The starting design is an antibody Fv that sits across several loops, strands and helices of its target, an HTH arsR-type domain-containing protein. All structures and binding effects here are computed predictions; none comes from a laboratory measurement.

Target: MLEALFGNSTIEKILFTLLVYGEGYALGIAKTFNAPVNRIQQQLRRLENGGIVASRLIGKVRIYSLNPRYPFLKELQAFLTKAYEFIPEKEKEAYYRKRTRPRRAGKPL

Starting design: VH: EVKLLESGGGLVKPGGSLKLSCTASGITIDNLIMSWVRQIPEKRLEWVASILFEAAIAYPDSVAGRFTISRDNVRNILYLQMSSLRSEDTALYYCARLSSKDYWGQGTLVTVSS VL: DIVMTQAAFSNPVTLGTSASISCRSTKSLLTESDINSLYWYLQKPGQSPQLLIYQGSNRASGVPNRFSSSGSGTDFTLRISRVEAEDVGVYYCAQSYDISYTFGGGTKLEIK

Predicted starting complex, target first:
Amino acid sequence: MLEALFGNSTIEKILFTLLVYGEGYALGIAKTFNAPVNRIQQQLRRLENGGIVASRLIGKVRIYSLNPRYPFLKELQAFLTKAYEFIPEKEKEAYYRKRTRPRRAGKPL
Amino acid sequence: EVKLLESGGGLVKPGGSLKLSCTASGITIDNLIMSWVRQIPEKRLEWVASILFEAAIAYPDSVAGRFTISRDNVRNILYLQMSSLRSEDTALYYCARLSSKDYWGQGTLVTVSS
Amino acid sequence: DIVMTQAAFSNPVTLGTSASISCRSTKSLLTESDINSLYWYLQKPGQSPQLLIYQGSNRASGVPNRFSSSGSGTDFTLRISRVEAEDVGVYYCAQSYDISYTFGGGTKLEIK
Repeated sequence: MLEALFGNSTIEKILFTLLVYGEGYALGIAKTFNAPVNRIQQQLRRLENGGIVASRLIGKVRIYSLNPRYPFLKELQAFLTKAYEFIPEKEKEAYYRKRTRPRRAGKPL
Repeated sequence: EVKLLESGGGLVKPGGSLKLSCTASGITIDNLIMSWVRQIPEKRLEWVASILFEAAIAYPDSVAGRFTISRDNVRNILYLQMSSLRSEDTALYYCARLSSKDYWGQGTLVTVSS
Repeated sequence: DIVMTQAAFSNPVTLGTSASISCRSTKSLLTESDINSLYWYLQKPGQSPQLLIYQGSNRASGVPNRFSSSGSGTDFTLRISRVEAEDVGVYYCAQSYDISYTFGGGTKLEIK
């Protein structure tokens, strides 16, 4: 969807993951997309070097999020939110949503 | 739509044990940091456990050695095994996702009383 | 260990005016990335807590811009402009280290 803008589809997958879940780590993202973890790490480092994502170390695991100091954070989030609406429903279910048994209805979040 | 639903609370004697469950839906928890937070009625919030995976687990000193956080990634359930319970463990226990996009359950009440 | 300190009550405010809630930590929350690991939560009466501010000054999704947080290091202030009736509740600051959290004691917002 956004590959032409970002230069590759891995960046798109990372940014949507961080939008939807708030944070992520390289191995978890790699498992979600069946991608080489080295490819995910490379793109996360590129995004961090550009100031778009930030990270912190938790034990031996580096956790990434959209950078709260990124000057265009709100604009980026708005753009990604709009673009997310056009992701096919099956793709959202596969990568960005819980595959779950039907739940009890009724409590707003 | 994300929902977290706690269960397994109740009345238990000091020294006893209890296992809390949190069923998650609308979100897959296996790659997320998940937490338990408790609240003594009309008092402050107290974080009591977090897990990312088996090698990234944390507890405060107040519960370390007595509480164990775990999860079942197949059933998408977060657990808190509580042992050697004391009266000061009486609280409402929340299952929570504590990130820039937070989610909380409604809590399950644990009462430790003789 | 880090202690997060808040007053138990705010100064009472009139609807439509501003309120400020202070939070102090015993240790600097400023990370090596120049991001404060500070969070603000609101717990409305009878509800679970909800995130207002994350990582220093960023508003969580759906939080109105009348909520803002300022400060760095050890001293932080949550400001609520144009206080509304639904803003009633207890406001908690928190810090996050690794995957652990420390909550302040909470500050109850009172409306005249």

Binder residues carry H: or L: for the heavy or light chain, target residues have no prefix, and numbering is sequential along each chain. On the heavy side, H:Ile27 and H:Leu32 lie against Tyr21, H:Arg97 forms a salt bridge with Glu23, and H:Leu52 and H:Phe53 meet Val61. On the light side, L:Ile35 rests on Pro68 and Arg69, while CDR-L3 runs alongside the stretch from Arg56 to Gly59. This design is the initial baseline.

The first variant swaps L:Ile35 to Gln in CDR-L1, replacing the side chain that covers Pro68 and Arg69. It ranks lower and is dropped. No reliable pose emerges, but a polar amide probably suits the proline ring less well than a branched hydrocarbon does.

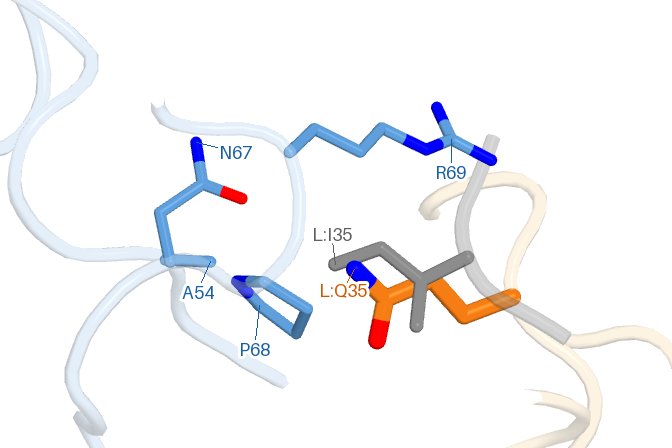
L:Ile35 to Gln is shown near Pro68 and Arg69, with the old side chain gray, the new one orange and target residues blue. These views use one predicted model apiece and draw its polar contacts as dashes; the text counts only contacts that most of the models share.

The next variant pairs H:Leu32 to Pro in CDR-H1 with L:Ile99 to Pro in CDR-L3, where the old residues touch Tyr21 and Ile58 respectively. Predicted affinity decreases sharply, and the baseline stands. The binding geometry is uncertain. Proline restricts the backbone and removes its NH, so either swap could distort a contact loop.

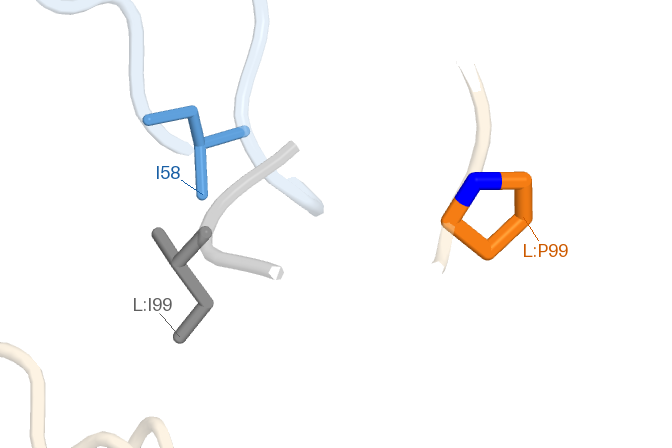
L:Ile99 to Pro is shown beside Ile58, with the variant laid onto the earlier pose.

In CDR-L3, L:Ser96 to Trp comes with L:Asp98 to Ile. The serine grazes Arg56, while the aspartate residue lies against Ile58 and hydrogen-bonds with Arg56 and the Gly59 backbone. This variant ranks far lower and is discarded. It cannot be placed with confidence; crowding by tryptophan and loss of the aspartate's polarity are both possible causes.

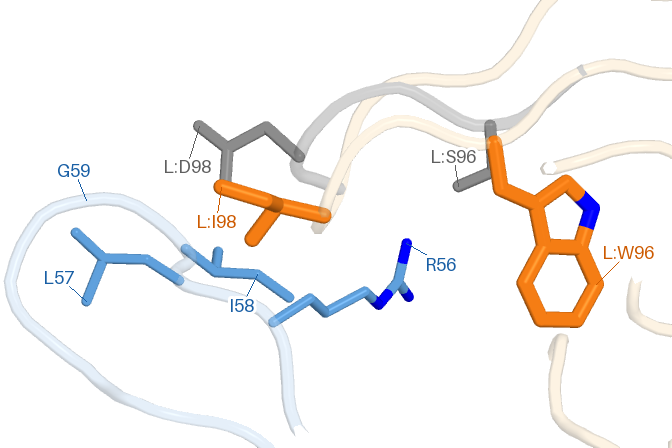
L:Ser96 to Trp and L:Asp98 to Ile are overlaid on the earlier pose, along Arg56 to Gly59.

H:Lys101 to Tyr changes a CDR-H3 residue that only brushes Leu19 and Val20. Predicted affinity is about the same, so lysine stays. The tyrosine lies along Leu19 to Gly22 and hydrogen-bonds to the Leu19 backbone, but H:Asn31, H:Ser99 and H:Ser100 lose contacts with Gly28, Glu23 and Gly22. The gains and losses appear to cancel.

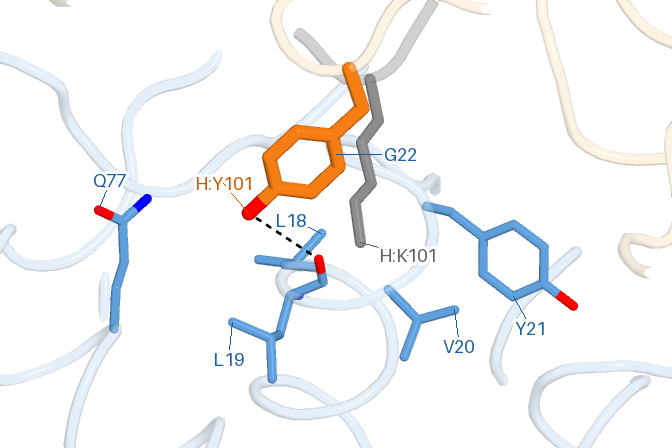
H:Lys101 to Tyr is shown with Leu19, Val20, Tyr21 and Gly22.

L:Ile35 to Ser puts a small polar group in place of the side chain on Pro68 and Arg69. The swap is predicted to weaken binding and is not kept. There is no dependable pose, though the similar result with glutamine suggests that this patch prefers a nonpolar partner.

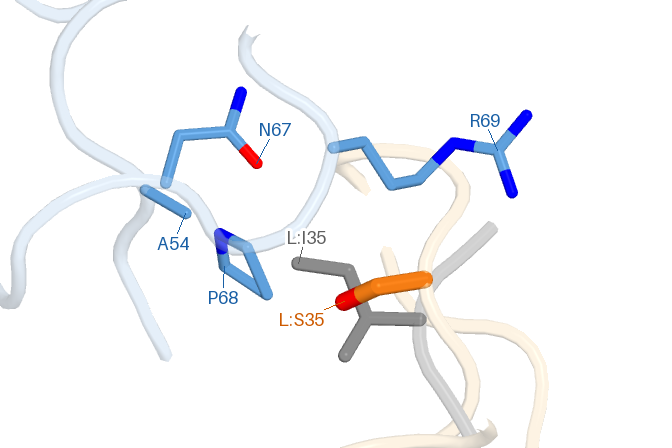
L:Ile35 to Ser is shown among Ala54, Asn67, Pro68 and Arg69.

In CDR-H1, H:Thr28 to Gln lengthens a residue that leans on Lys98. The ranking hardly moves, and threonine remains. Glutamine leans on the same lysine, apparently doing the same job.

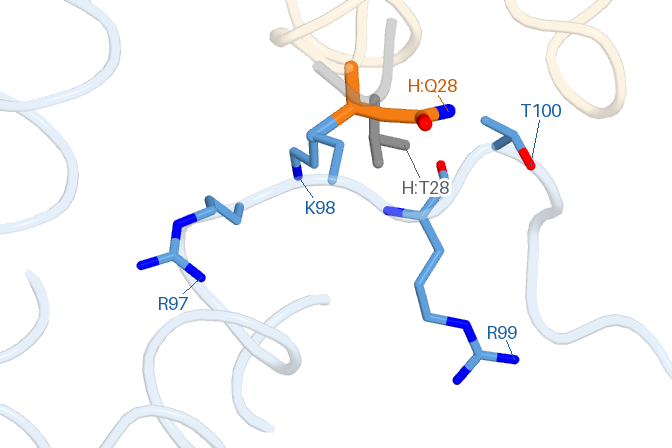
H:Thr28 to Gln is shown by the target segment from Arg97 to Thr100.

H:Ala58 to Tyr alters a CDR-H2 position with no consistent target contact. Predicted affinity increases, and this becomes the baseline. The tyrosine reaches Gly59, whose lack of a side chain leaves the backbone accessible. Elsewhere, H:Asn31 meets Lys31, the H:Leu52 backbone hydrogen-bonds to Tyr25, and H:Arg97 trades its Glu23 salt bridge for a hydrogen bond to that residue's backbone. Covering more surface probably helps, and these adjustments may contribute.

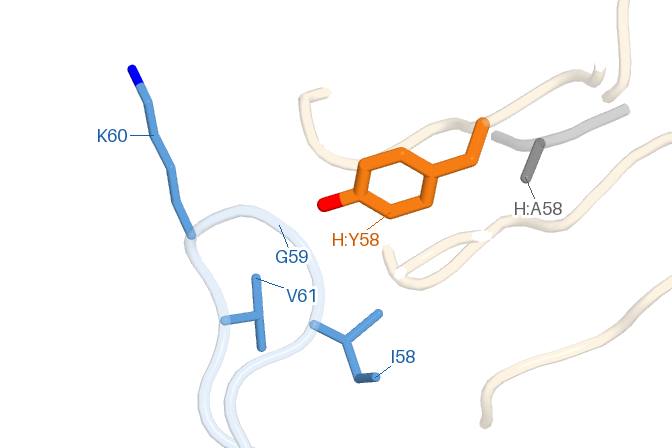
H:Ala58 to Tyr is shown beside Ile58, Gly59, Lys60 and Val61.

H:Ile33 to Leu in CDR-H1 is combined with L:Ser96 to Arg. The isoleucine contacts Ile63, and in this baseline the serine hydrogen-bonds to Arg56 through both backbone and side chain. The variant ranks about level, and neither swap is retained. Leucine leaves Ile63 and only skims Glu23, arginine keeps the backbone bond to Arg56, and H:Ser99 gains contact with Gly22. The serine hydroxyl seems dispensable.

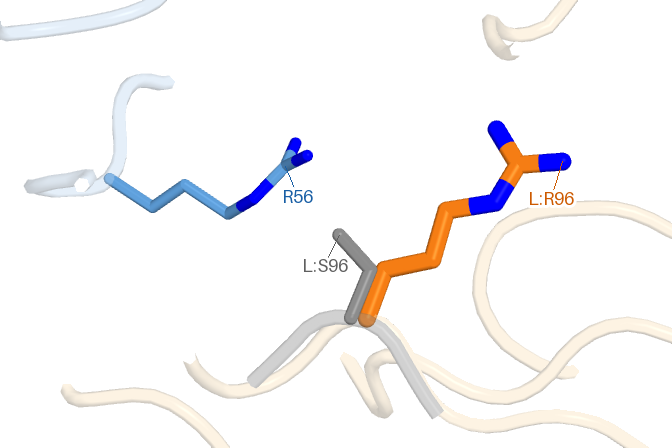
L:Ser96 to Arg is shown with the target's Arg56.

L:Ser37 to Lys replaces a CDR-L1 residue just within reach of Arg56. It is expected to hurt binding severely and is set aside. The pose is unresolved, but repulsion between lysine and the similarly charged arginine is a plausible cause.

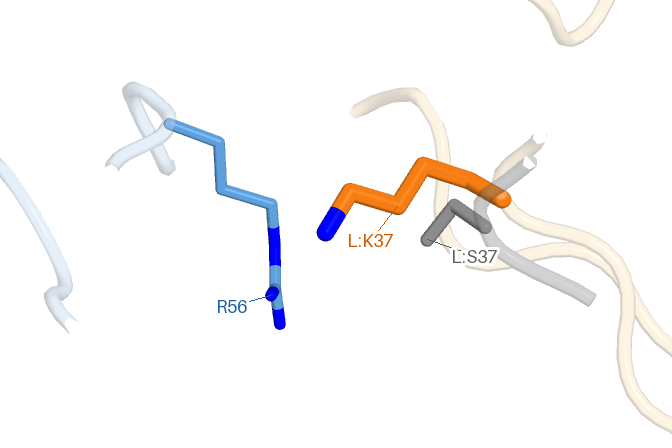
L:Ser37 to Lys is shown near Arg56.

L:Ile35 to Ala is paired with L:Ile99 to Leu. The first isoleucine covers Pro68 and Arg69, and the second touches Ile58 and Gly59. The variant ranks far lower, and both isoleucines stay. No trustworthy pose is available. Alanine may be too small to cover the proline, though the altered branching at L:99 could also matter.

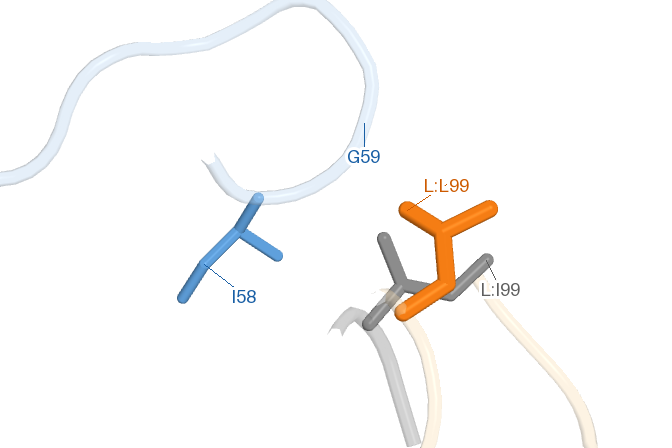
L:Ile99 to Leu is shown beside Ile58 and Gly59.

L:Ser37 to Tyr starts from the serine's marginal contact with Arg56. It ranks higher and joins H:Tyr58 in the baseline. The tyrosine settles against Arg56, likely because an uncharged aromatic face, unlike lysine, suits the flat, positive guanidinium group.

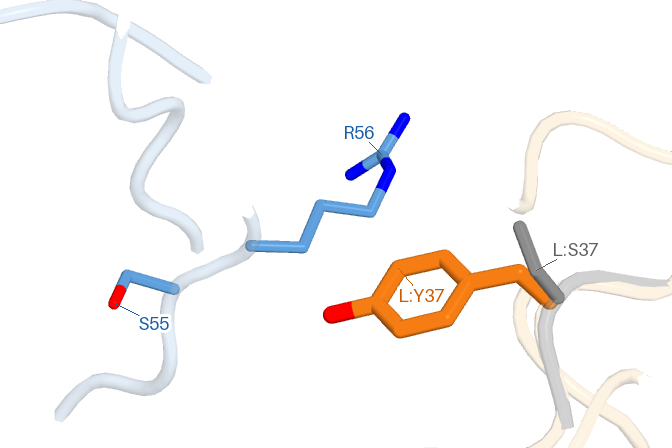
L:Ser37 to Tyr is shown near Ser55 and Arg56.

A broader variant combines H:Leu52 to His and H:Phe53 to Tyr in CDR-H2, H:Ser99 to Asp in CDR-H3, and L:Asn58 to His in CDR-L2. The old CDR-H2 pair engages Tyr25, Leu27 and Val61, the serine touches Glu23 and the Tyr21 backbone, and the asparagine rests on Pro68. Predicted affinity decreases greatly, so the baseline is unchanged.

The binder shifts, losing contacts from H:Ile27 to Tyr21 and from H:Asn31 to Gly28 and Lys31. H:His52 merely grazes Ile58, and H:Asp99 sits near the negative Glu23. New contacts do form, including H:Tyr53 with Glu23 and Ile63, H:Glu54 with Tyr25 and Leu27, and L:His58 with Leu73. Repulsion and lost CDR-H1 packing may outweigh them, though no single swap can be blamed.

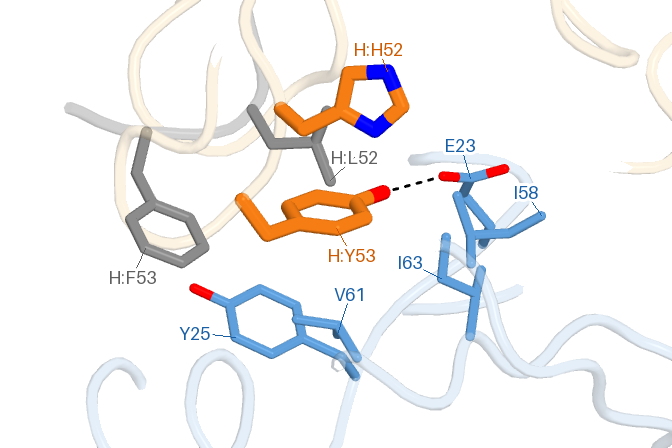
H:Phe53 to Tyr and H:Leu52 to His are shown with Glu23, Tyr25, Ile58, Val61 and Ile63, with the old binder laid onto the new pose.

H:Ser100 to Thr in CDR-H3 accompanies L:Ser96 to Gly. The heavy-chain serine skims Gly22, and the light-chain serine hydrogen-bonds to Arg56. Predicted affinity is essentially unchanged, and neither swap carries forward. Threonine hydrogen-bonds to the Gly22 backbone, while glycine keeps only the backbone bond to Arg56. One bond may offset the other, or neither may matter much.

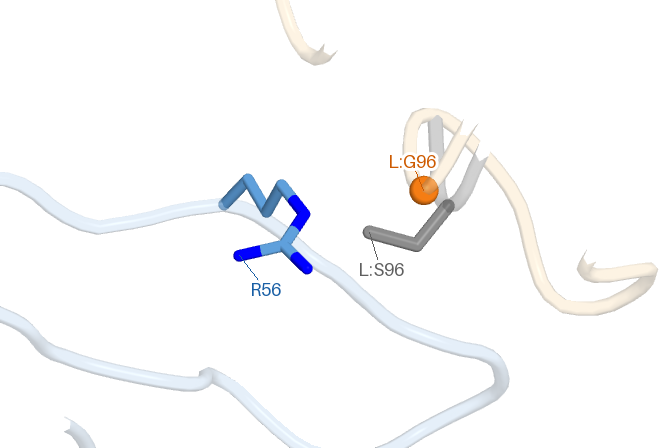
L:Ser96 to Gly is shown next to Arg56.

H:Phe53 to Asp comes with L:Tyr97 to Leu in CDR-L3. The phenylalanine lies against Tyr25, Leu27 and Val61, while the tyrosine hardly reaches Arg56 and Ile58. The pair is predicted to strengthen binding and enters the baseline. Aspartate keeps only the Tyr25 contact, leucine stays at the margin, and L:Ile35 loses touch with Arg69. The contacts do not explain the gain.

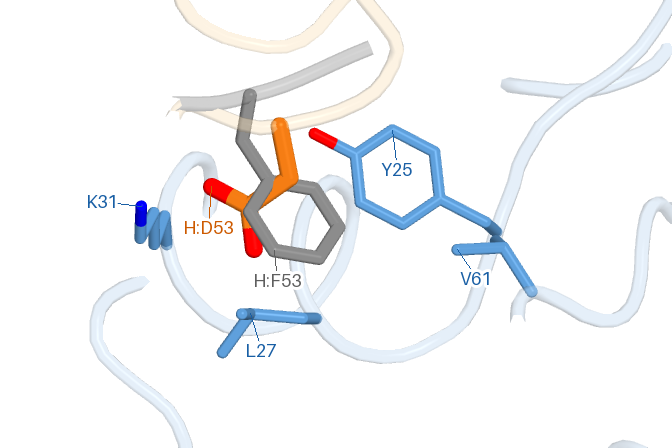
H:Phe53 to Asp is shown among Tyr25, Leu27, Lys31 and Val61.

Another variant joins H:Ser100 to Leu and L:Ser96 to Leu with two CDR-L1 swaps, L:Ser33 to His and L:Asp34 to Gly. Beforehand, H:Ser100 brushes Gly22, L:Ser96 hydrogen-bonds to Arg56, and the CDR-L1 pair just reaches Arg69. The variant ranks higher, and all four swaps are kept.

H:Leu100 now covers Gly22 and Glu23, and L:His33 hydrogen-bonds to Glu48 while resting against it and Ala54. L:Gly34 remains peripheral, and L:Leu96 keeps the backbone bond to Arg56. The L:Leu97 backbone gains a bond to Arg56, and L:Asp98 gains one to the Gly59 backbone. L:Arg59 no longer sits close to the like-charged Lys74, but H:Ser99 loses its bond to Tyr21 and L:Ile99 leaves Gly59. Turning marginal positions into firm contacts probably helps, although no swap is tested alone.

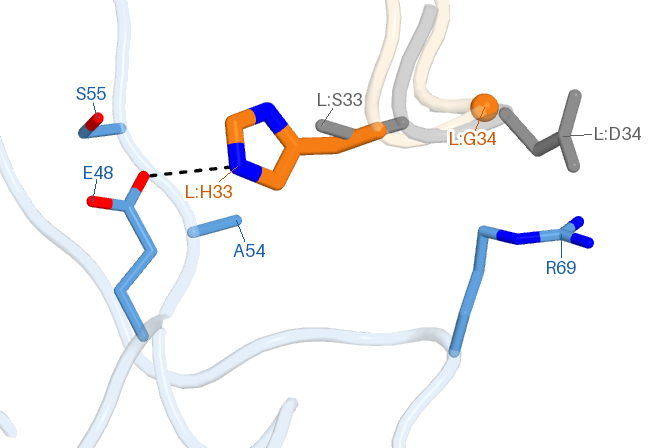
L:Ser33 to His and L:Asp34 to Gly are shown with Glu48, Ala54, Ser55 and Arg69.

This baseline is the best design overall, ranking far higher than the start with a confidently predicted interface. It carries H:Asp53, H:Tyr58, H:Leu100, L:His33, L:Gly34, L:Tyr37, L:Leu96 and L:Leu97.

Final design: VH: EVKLLESGGGLVKPGGSLKLSCTASGITIDNLIMSWVRQIPEKRLEWVASILDEAAIYYPDSVAGRFTISRDNVRNILYLQMSSLRSEDTALYYCARLSLKDYWGQGTLVTVSS VL: DIVMTQAAFSNPVTLGTSASISCRSTKSLLTEHGINYLYWYLQKPGQSPQLLIYQGSNRASGVPNRFSSSGSGTDFTLRISRVEAEDVGVYYCAQLLDISYTFGGGTKLEIK

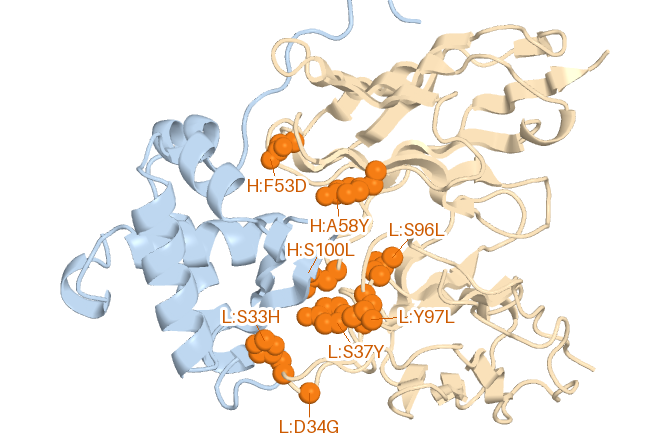
The whole final complex is shown with the target pale blue, the binder pale orange and the side chains that differ from the start as orange spheres.

For this target, the predictions favor keeping sizeable nonpolar side chains on its exposed hydrophobic spots: H:Ile27 and H:Leu32 on Tyr21, H:Leu52 on Val61, L:Ile35 on Pro68, and L:Ile99 on Ile58. Tyrosines at H:58 against Gly59 and L:37 against Arg56 have the clearest support as additions, since each ranks higher as a lone swap. L:His33 at Glu48, H:Leu100 at Gly22 and H:Asp53 at Tyr25 are favored only as parts of combinations. The modelled polar anchors are H:Arg97, which reaches the Tyr21 and Glu23 backbone, and CDR-L3, which bonds to Arg56 and Gly59. L:96 holds Arg56 through its backbone and appears to accept varied side chains.

The predictions argue against small or polar residues at L:35 and lysine at L:37 beside Arg56. Less certainly, because these swaps come in groups, they also disfavor proline at H:32 or L:99, an acid at H:99 near Glu23, and tryptophan at L:96 together with loss of L:Asp98.